Q: A phenylalanine sits among charged side chains on the helical surface of this target, a RiboL-PSP-HEPN domain-containing protein from Bacillales. The binder is a 63-residue minibinder.

Target sequence: MFQHVQRESAARLVQVRDYLNHIKSNGTEHTLTIEPSYVLAQRGLFFVYLYGVVEYTVKNTVSTCINEINNQSYKYIELKPLLFSLILDGDFNALFQIGPDRKWEKRWKILSSISSEEIVNISNNLMPTDGKNIRYAQLQSIWKSFCIEKPILPRIDSGGILNEIVEKRNKIAHGEETPEEVGRRFSFDDLERRFEVISELCSYIIAVFEDYLVEKKYIREQ

Starting binder: MKYLKKFEESKDPEDYVIEWNELYKEFRKERKENEDGSLEEQEKIYDEYQKEFKELFKLFLKS

Co-folded model of the target and the binder:
């Protein structure tokens, strides 16, 4: 069920590996002279490339999980309460838009539906991230929304590195720093270390959601 | 042969990603089987997994 996400995530990791190996060949390598501006910029753009793999992996893992839950045609009453943050997203959004004279009727409909026999259908593109880039806090939101019991991170330093990668990507994308300015602060060994941690994180996230579906951790306890 | 065809550079880079995914599954199974073990034993299991993952990642970079 996650085979497509695993293959595409792996292919994207290979592309980042090819990129990193290529830019290492452009470096002056162990010299004391200044690295060319072009090489420094390539090191900075590595953060943009690496974050793209994270974003793809997380979004498509979540989407695949949603598709599988939808395909099983569960009734609302069968699912854990916190999953209704996802299931009723449309109803919550509508609640914020309605005039004051109809607000209580909507609240009653929302709450009464949780124990109903309505068939679960979660929007395939729904991400409980408020449109933000996927930092540790967004992983926390995903874990909470799906009621995932496993740890959010595979190792203690993964969250800090994830947040750093998003920060550097955002500074480049918003023009706050040039790729060269970012790249100047990181050696190739620094980039390899970050690549290692993120590669493990991507594999971990897929495995967590695979186990979540196999173990049916979204089902309400009797 | 040195059954050793080990470290053949003919492996596709994606194969290393597949291998460390399998390594992680084995680590998780072993951790669950030893969840009641000592703190020292649990740390050893984690350290061995990390060591093997880092070796696969190095081979991945070189492949």
């Amino acid at each position: 069920m996650f085979q497509h996400v695993q293959r595409e995530s792996a292919a994207r990791l290979v592309q980042v590996r090819d990129y990193l190996n290529h830019i290492k060949s452009n470096g002056t390598e162990h010299t004391l002279t200044i690295e060319p501006s072009y090489v420094l910029a390539q090191r900075g753009l590595f953060f943009v490339y690496l974050y793209g793999v994270v974003e793809y992996t997380v979004k498509n893992t979540v989407s695949t999980c949603i598709n599988e839950i939808n395909n099983q045609s569960y009734k609302y009453i069968e699912l854990k309460p916190l999953l209704f943050s996802l299931i009723l997203d449309g109803d919550f959004n509508a609640l914020f838009q309605i005039g004051p004279d109809r607000k209580w009727e909507k609240r009653w409909k929302i709450l009464s539906s949780i124990s109903s026999e309505e068939i679960v259908n979660i929007s395939n593109n729904l991400m409980p991230t408020d449109g933000k880039n996927i930092r540790y806090a967004q992983l926390q939101s995903i874990w909470k929304s799906f009621c995932i019991e496993k740890p959010i991170l595979p190792r203690i330093d993964s969250g800090g590195i994830l947040n750093e990668i998003v920060e550097k990507r955002n500074k480049i994308a918003h023009g706050e720093e040039t790729p060269e300015e970012v790249g100047r602060r990181f050696s190739f060994d620094d980039l390899e270390r970050r690549f290692e941690v993120i590669s493990e994180l991507c594999s971990y996230i897929i495995a967590v959601f695979e186990d979540y579906l196999v173990e049916k951790k979204y089902i309400r306890e009797q | 042969m040195k059954y050793l065809k080990k470290f053949e550079e003919s492996k596709d880079p994606e194969d290393y990603v597949i291998e460390w995914n399998e390594l992680y599954k084995e680590f998780r199974k072993e951790r669950k089987e030893n969840e009641d073990g000592s703190l020292e034993e649990q740390e050893k299991i984690y350290d061995e997994y990390q060591k093997e993952f880092k070796e696969l990642f190095k081979l991945f970079l070189k492949s």

How do they meet?

A: All structures and outcomes here come from computation, with no experimental measurement. That phenylalanine, the target's Phe195, lies against Phe57, Phe60 and Leu61 of the binder's third helix. The binder's second helix runs from the target's Val14 past Ser203 to Asp211.

Q: What does the first round, Ile18→Ala/Asn21→Thr in the binder, do?

A: Predicted binding is stronger, and both substitutions are kept. Ile18 has no steady contact, whereas alanine grazes the target's Gln6. Position 21 trades a hydrogen bond to the target's Ser203 for one to Gln6. The binder shifts, and its Asp12 and Glu14 gain salt bridges to the target's Arg7. Smaller side chains may permit this reseating, but neither can be credited alone.

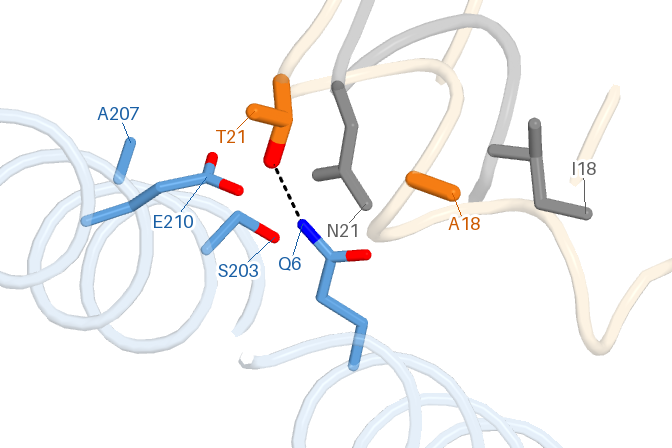
Ile18→Ala/Asn21→Thr near the target's Gln6 and Ser203, with old side chains gray, new ones orange and target residues blue. Throughout, dashed lines are the polar contacts of just the one model drawn; the text counts only contacts that most of the models share.

Q: Building on that, what about Glu14→Ile/Ala18→Gln?

A: Predicted binding is about the same, so the best design so far stays. Isoleucine gives up the salt bridge to the target's Arg7 but spreads across Ala10, Ala11 and Val14, while glutamine loses the touch on Gln6. The binder's Asp12 and Asp15 also let go of Arg7. Added nonpolar contact may offset the lost charge pairs.

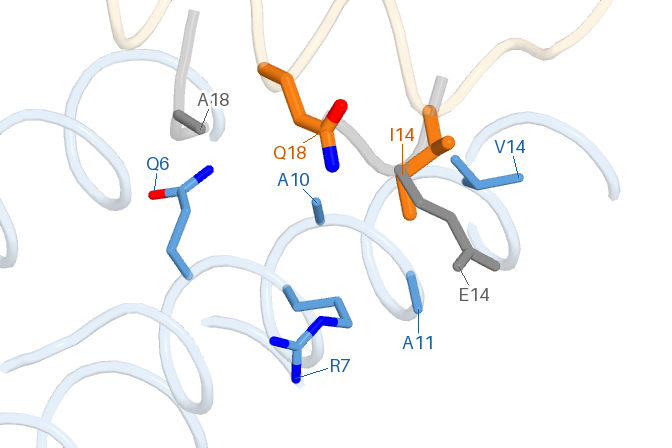
Glu14→Ile/Ala18→Gln with the target's Gln6, Arg7, Ala10, Ala11 and Val14.

Q: And Pro13→Phe/Val17→Ile?

A: The pair is computed to be highly unfavorable, with no reliable binding arrangement. Before the change, Pro13 rests on the target's Val14, and Val17 fits among its Gln6, Ser9, Ala10 and Ser203. Both replacements are larger, so crowding is plausible.

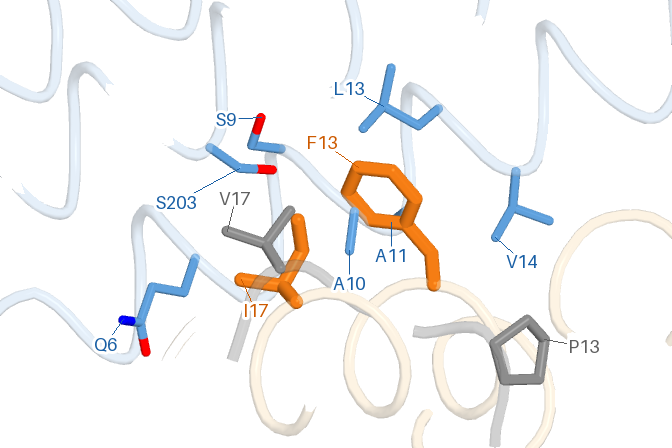
Pro13→Phe/Val17→Ile laid onto the earlier pose, near the target's Gln6, Ala10 and Val14.

Q: How does Lys54→Glu/Phe60→Gln fare?

A: Predicted binding is far weaker, and the binder's placement is uncertain. Lys54 pairs with the target's Glu196, which a glutamate would tend to repel. Phe60 covers the target's Leu13, Val14, Arg17 and Phe195, a largely nonpolar patch ill suited to glutamine. Either loss could be responsible.

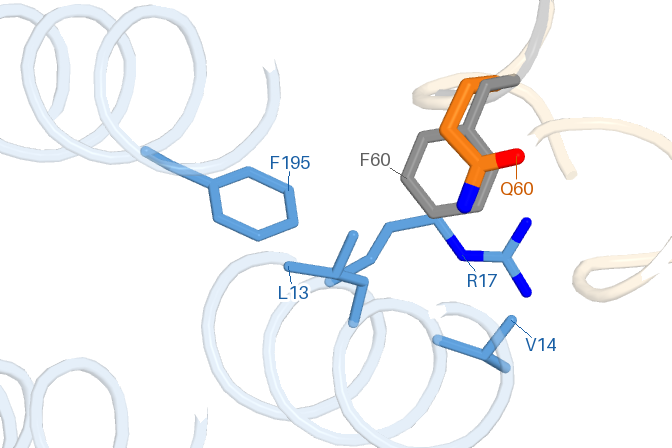
Phe60→Gln laid onto the earlier pose, with the target's Leu13, Val14, Arg17 and Phe195.

Q: What comes of Glu14→Ala/Phe57→His?

A: This is computed to be very unfavorable, and the binder sits differently. Alanine loses the glutamate's contacts with the target's Arg7 and Ala11. Histidine lies against the target's Ser199, where phenylalanine lay against Phe195 and Glu196. The more polar ring may suit that spot poorly, though its effect is not isolated.

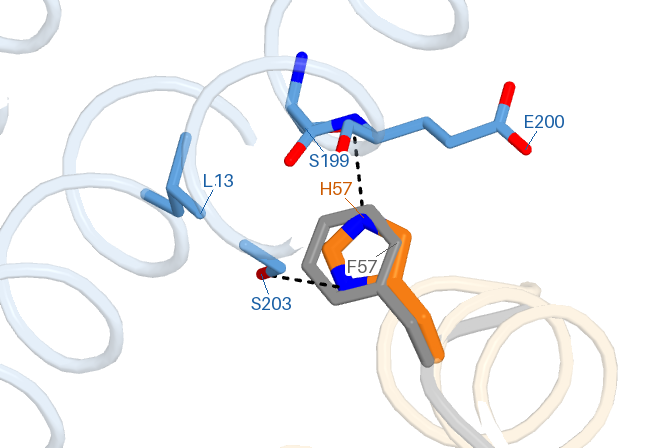
Phe57→His, with the old binder laid onto the new pose, near the target's Leu13, Ser199 and Glu200.

Q: What about Asp15→Val alone?

A: Predicted binding is much weaker, with no dependable pose. Valine cannot form the aspartate's salt bridge to the target's Arg7. Yet that bridge also disappears in the second round with little net effect, so valine's poor fit in helices may contribute.

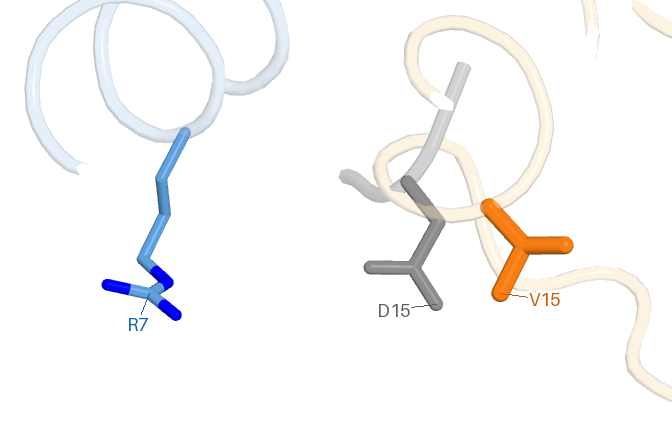
Asp15→Val beside the target's Arg7.

Q: And Gln50→Glu/Phe57→Val?

A: The computed effect is strongly unfavorable, leaving the pose in doubt. Gln50 only brushes the target's Arg155, but a glutamate there would bring negative charge near its Glu200. Valine probably lacks the reach of Phe57 toward the target's Phe195 and Glu196.

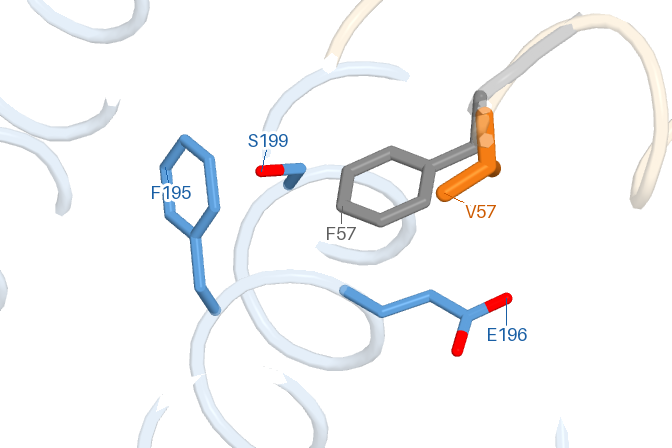
Phe57→Val laid onto the earlier pose, with the target's Phe195, Glu196 and Ser199.

Q: What does Lys54→Arg do?

A: It makes predicted binding far weaker, and no convincing complex emerges. Arginine keeps the positive charge and could in principle pair with the target's Glu196 as lysine does, so the contacts do not explain this result.

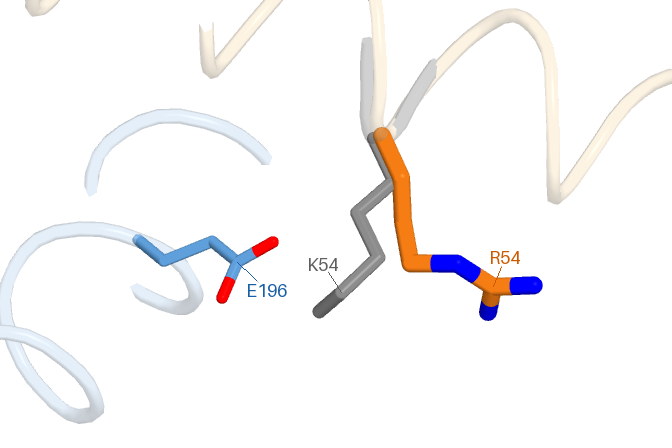
Lys54→Arg laid onto the earlier pose, beside the target's Glu196.

Q: How about Leu61→Lys?

A: It is computed to be very unfavorable, again without a trustworthy pose. Leucine nestles against the target's Arg17, Glu192 and Phe195. Lysine might pair with Glu192, but it would also put a charge beside an arginine and an aromatic ring, where a nonpolar side chain seems to fit better.

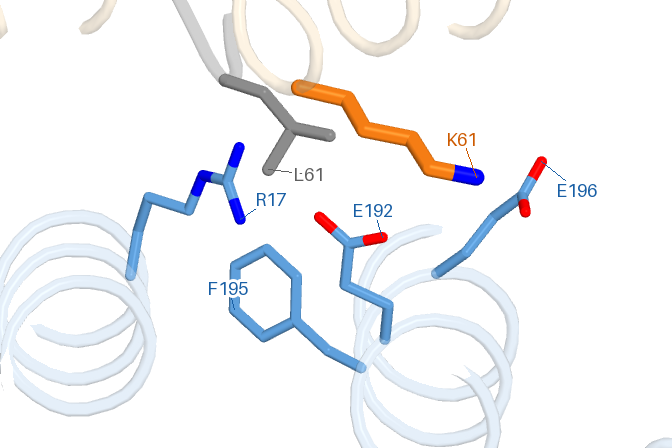
Leu61→Lys among the target's Arg17, Glu192 and Phe195.

Q: And Lys54→His/Leu61→Ser?

A: Predicted binding is much weaker, in a different pose. Histidine still touches the target's Glu196 but forms no salt bridge. Serine only skims the target's Arg17 and Asn21, leaving Glu192 and Phe195. As with lysine at 61, losing nonpolar cover is a possible cause.

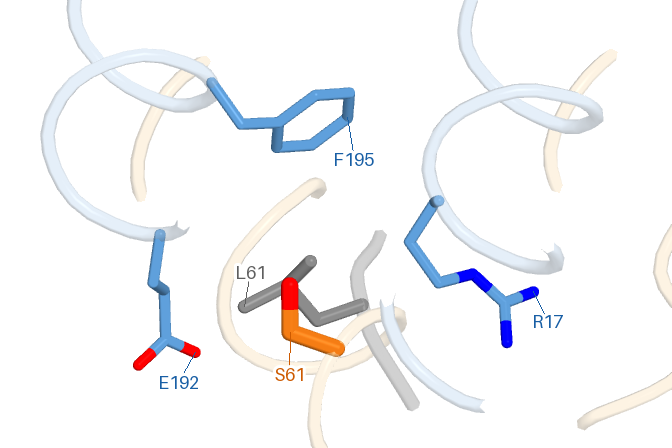
Leu61→Ser with the target's Arg17, Glu192 and Phe195.

Q: What happens with Pro13→Ala/Phe57→Gln?

A: Together they are computed to be highly unfavorable, and the pose changes. Alanine keeps the proline's contact with the target's Val14, while glutamine leaves Phe195 and Glu196 for Ser199. Every variant lacking Phe57 fares badly, which suggests the ring matters, although each carries a second substitution.

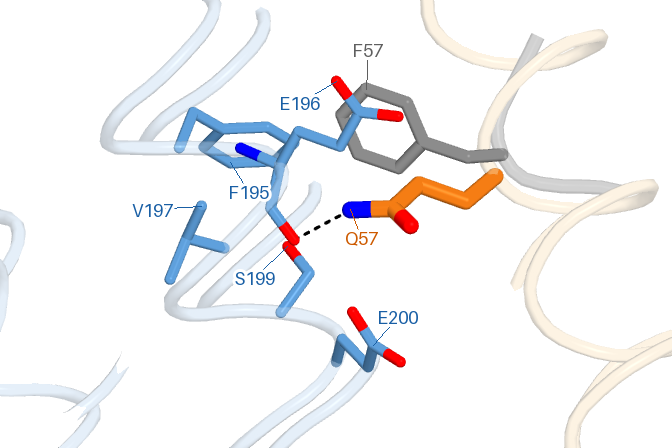
Phe57→Gln near the target's Phe195, Glu196 and Ser199.

Q: What about Glu14→Arg?

A: Predicted binding is far weaker, with no well-defined placement. A side chain that paired with the target's Arg7 and touched Ala11 now carries the same charge as Arg7. Since the variant with isoleucine here holds its ground, repulsion is a likelier cause than the lost bridge alone.

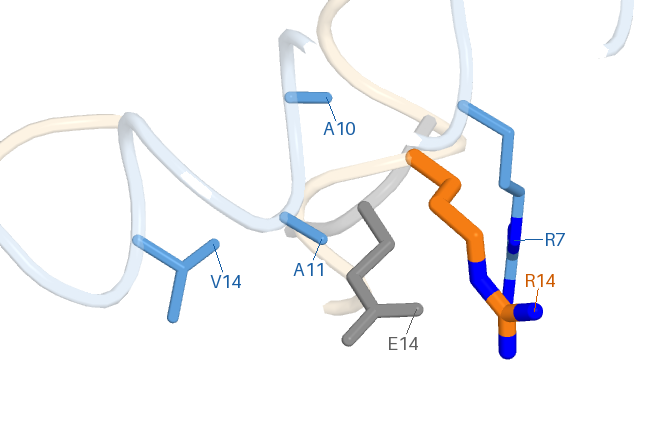
Glu14→Arg laid onto the earlier pose, near the target's Arg7 and Ala11.

Q: And Trp20→Thr?

A: This substitution is computed to be favorable and is carried forward. Tryptophan lies against the target's Glu200, Ser203 and Tyr204, whereas threonine hydrogen-bonds to Ser203. The binder's Tyr16 gains a hydrogen bond to the target's Ser199, and the Glu14 backbone gains one to Arg7, though Thr21 loses its bond to Gln6. Removing the bulky ring may let the helix settle more comfortably.

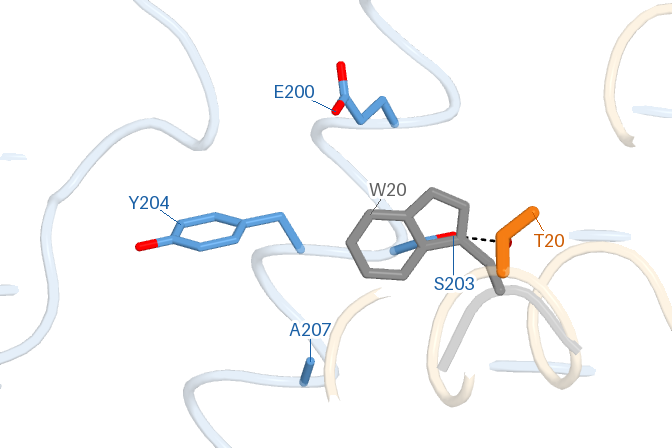
Trp20→Thr with the target's Glu200, Ser203 and Tyr204.

Q: From there, what does Tyr24→Phe do?

A: Predicted binding is weaker, so tyrosine stays. Both rings rest on the target's Tyr204. The binder's Lys25 gains contact with the target's Glu210, while the backbone bond from Glu14 to Arg7 is lost. The contacts show no direct role for the missing hydroxyl.

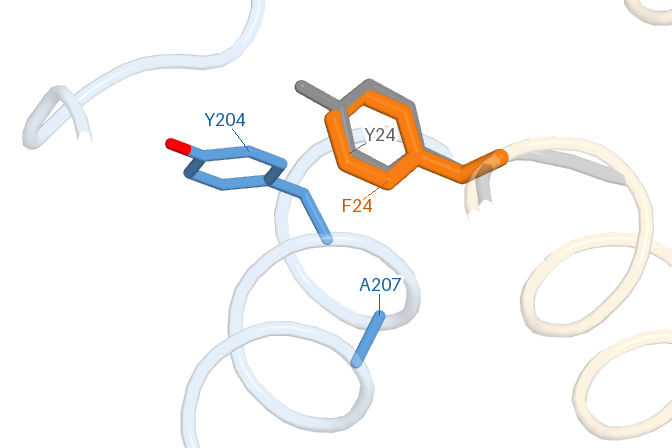
Tyr24→Phe beside the target's Tyr204 and Ala207.

Q: How about Arg28→Met/Ser63→Met?

A: The pair is computed to be favorable and is kept. Arg28 has a salt bridge to the target's Asp211 but sits close to its positive Lys150. Methionine lies against Lys150 and Ala207 without that repulsion, which may outweigh the lost bridge. Position 63 trades hydrogen bonds to the target's Arg17 for a light touch. The binder's Thr21 and Tyr24 also gain contact with the target's Ile206 and Pro154, respectively. The two substitutions cannot be judged separately.

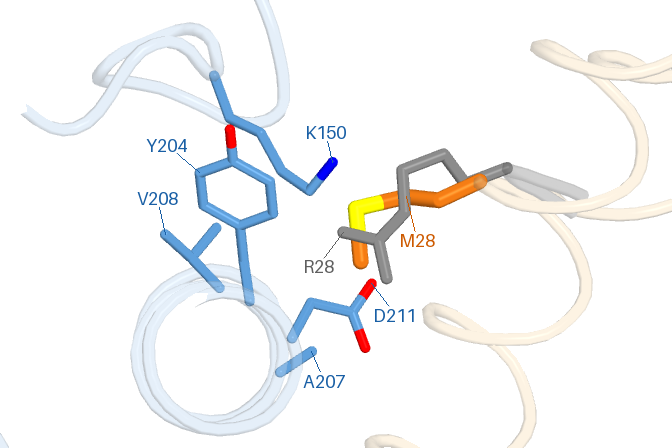
Arg28→Met near the target's Lys150, Ala207 and Asp211.

Q: Which design is best overall?

A: The one with Ile18→Ala/Trp20→Thr/Asn21→Thr/Arg28→Met/Ser63→Met. Its modelled interface is confident, and its predicted binding is far stronger than at the start.

Final binder: MKYLKKFEESKDPEDYVAETTELYKEFMKERKENEDGSLEEQEKIYDEYQKEFKELFKLFLKM

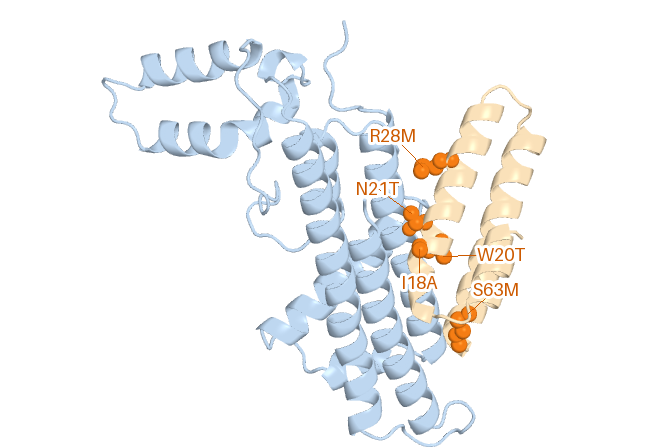
The final complex, with the target pale blue, the binder pale orange and the side chains that differ from the start as orange spheres.

Q: So what does this target want from a binder?

A: The predictions favor large nonpolar side chains around the target's Phe195, supplied by the binder's Phe57, Phe60 and Leu61, and acidic ones at binder positions 12, 14 and 15 facing its Arg7. They favor compact residues at 13, 17, 18 and 21, threonine at 20 to bond with the target's Ser203, tyrosine at 24, and possibly an uncharged residue at 28 beside its Lys150. Lysine is preferred at 54, although its salt bridge is absent from the final model. They argue against positive charge at 14 or 61, valine at 15, added bulk at 13 and 17 together, and small or polar replacements around the target's Phe195.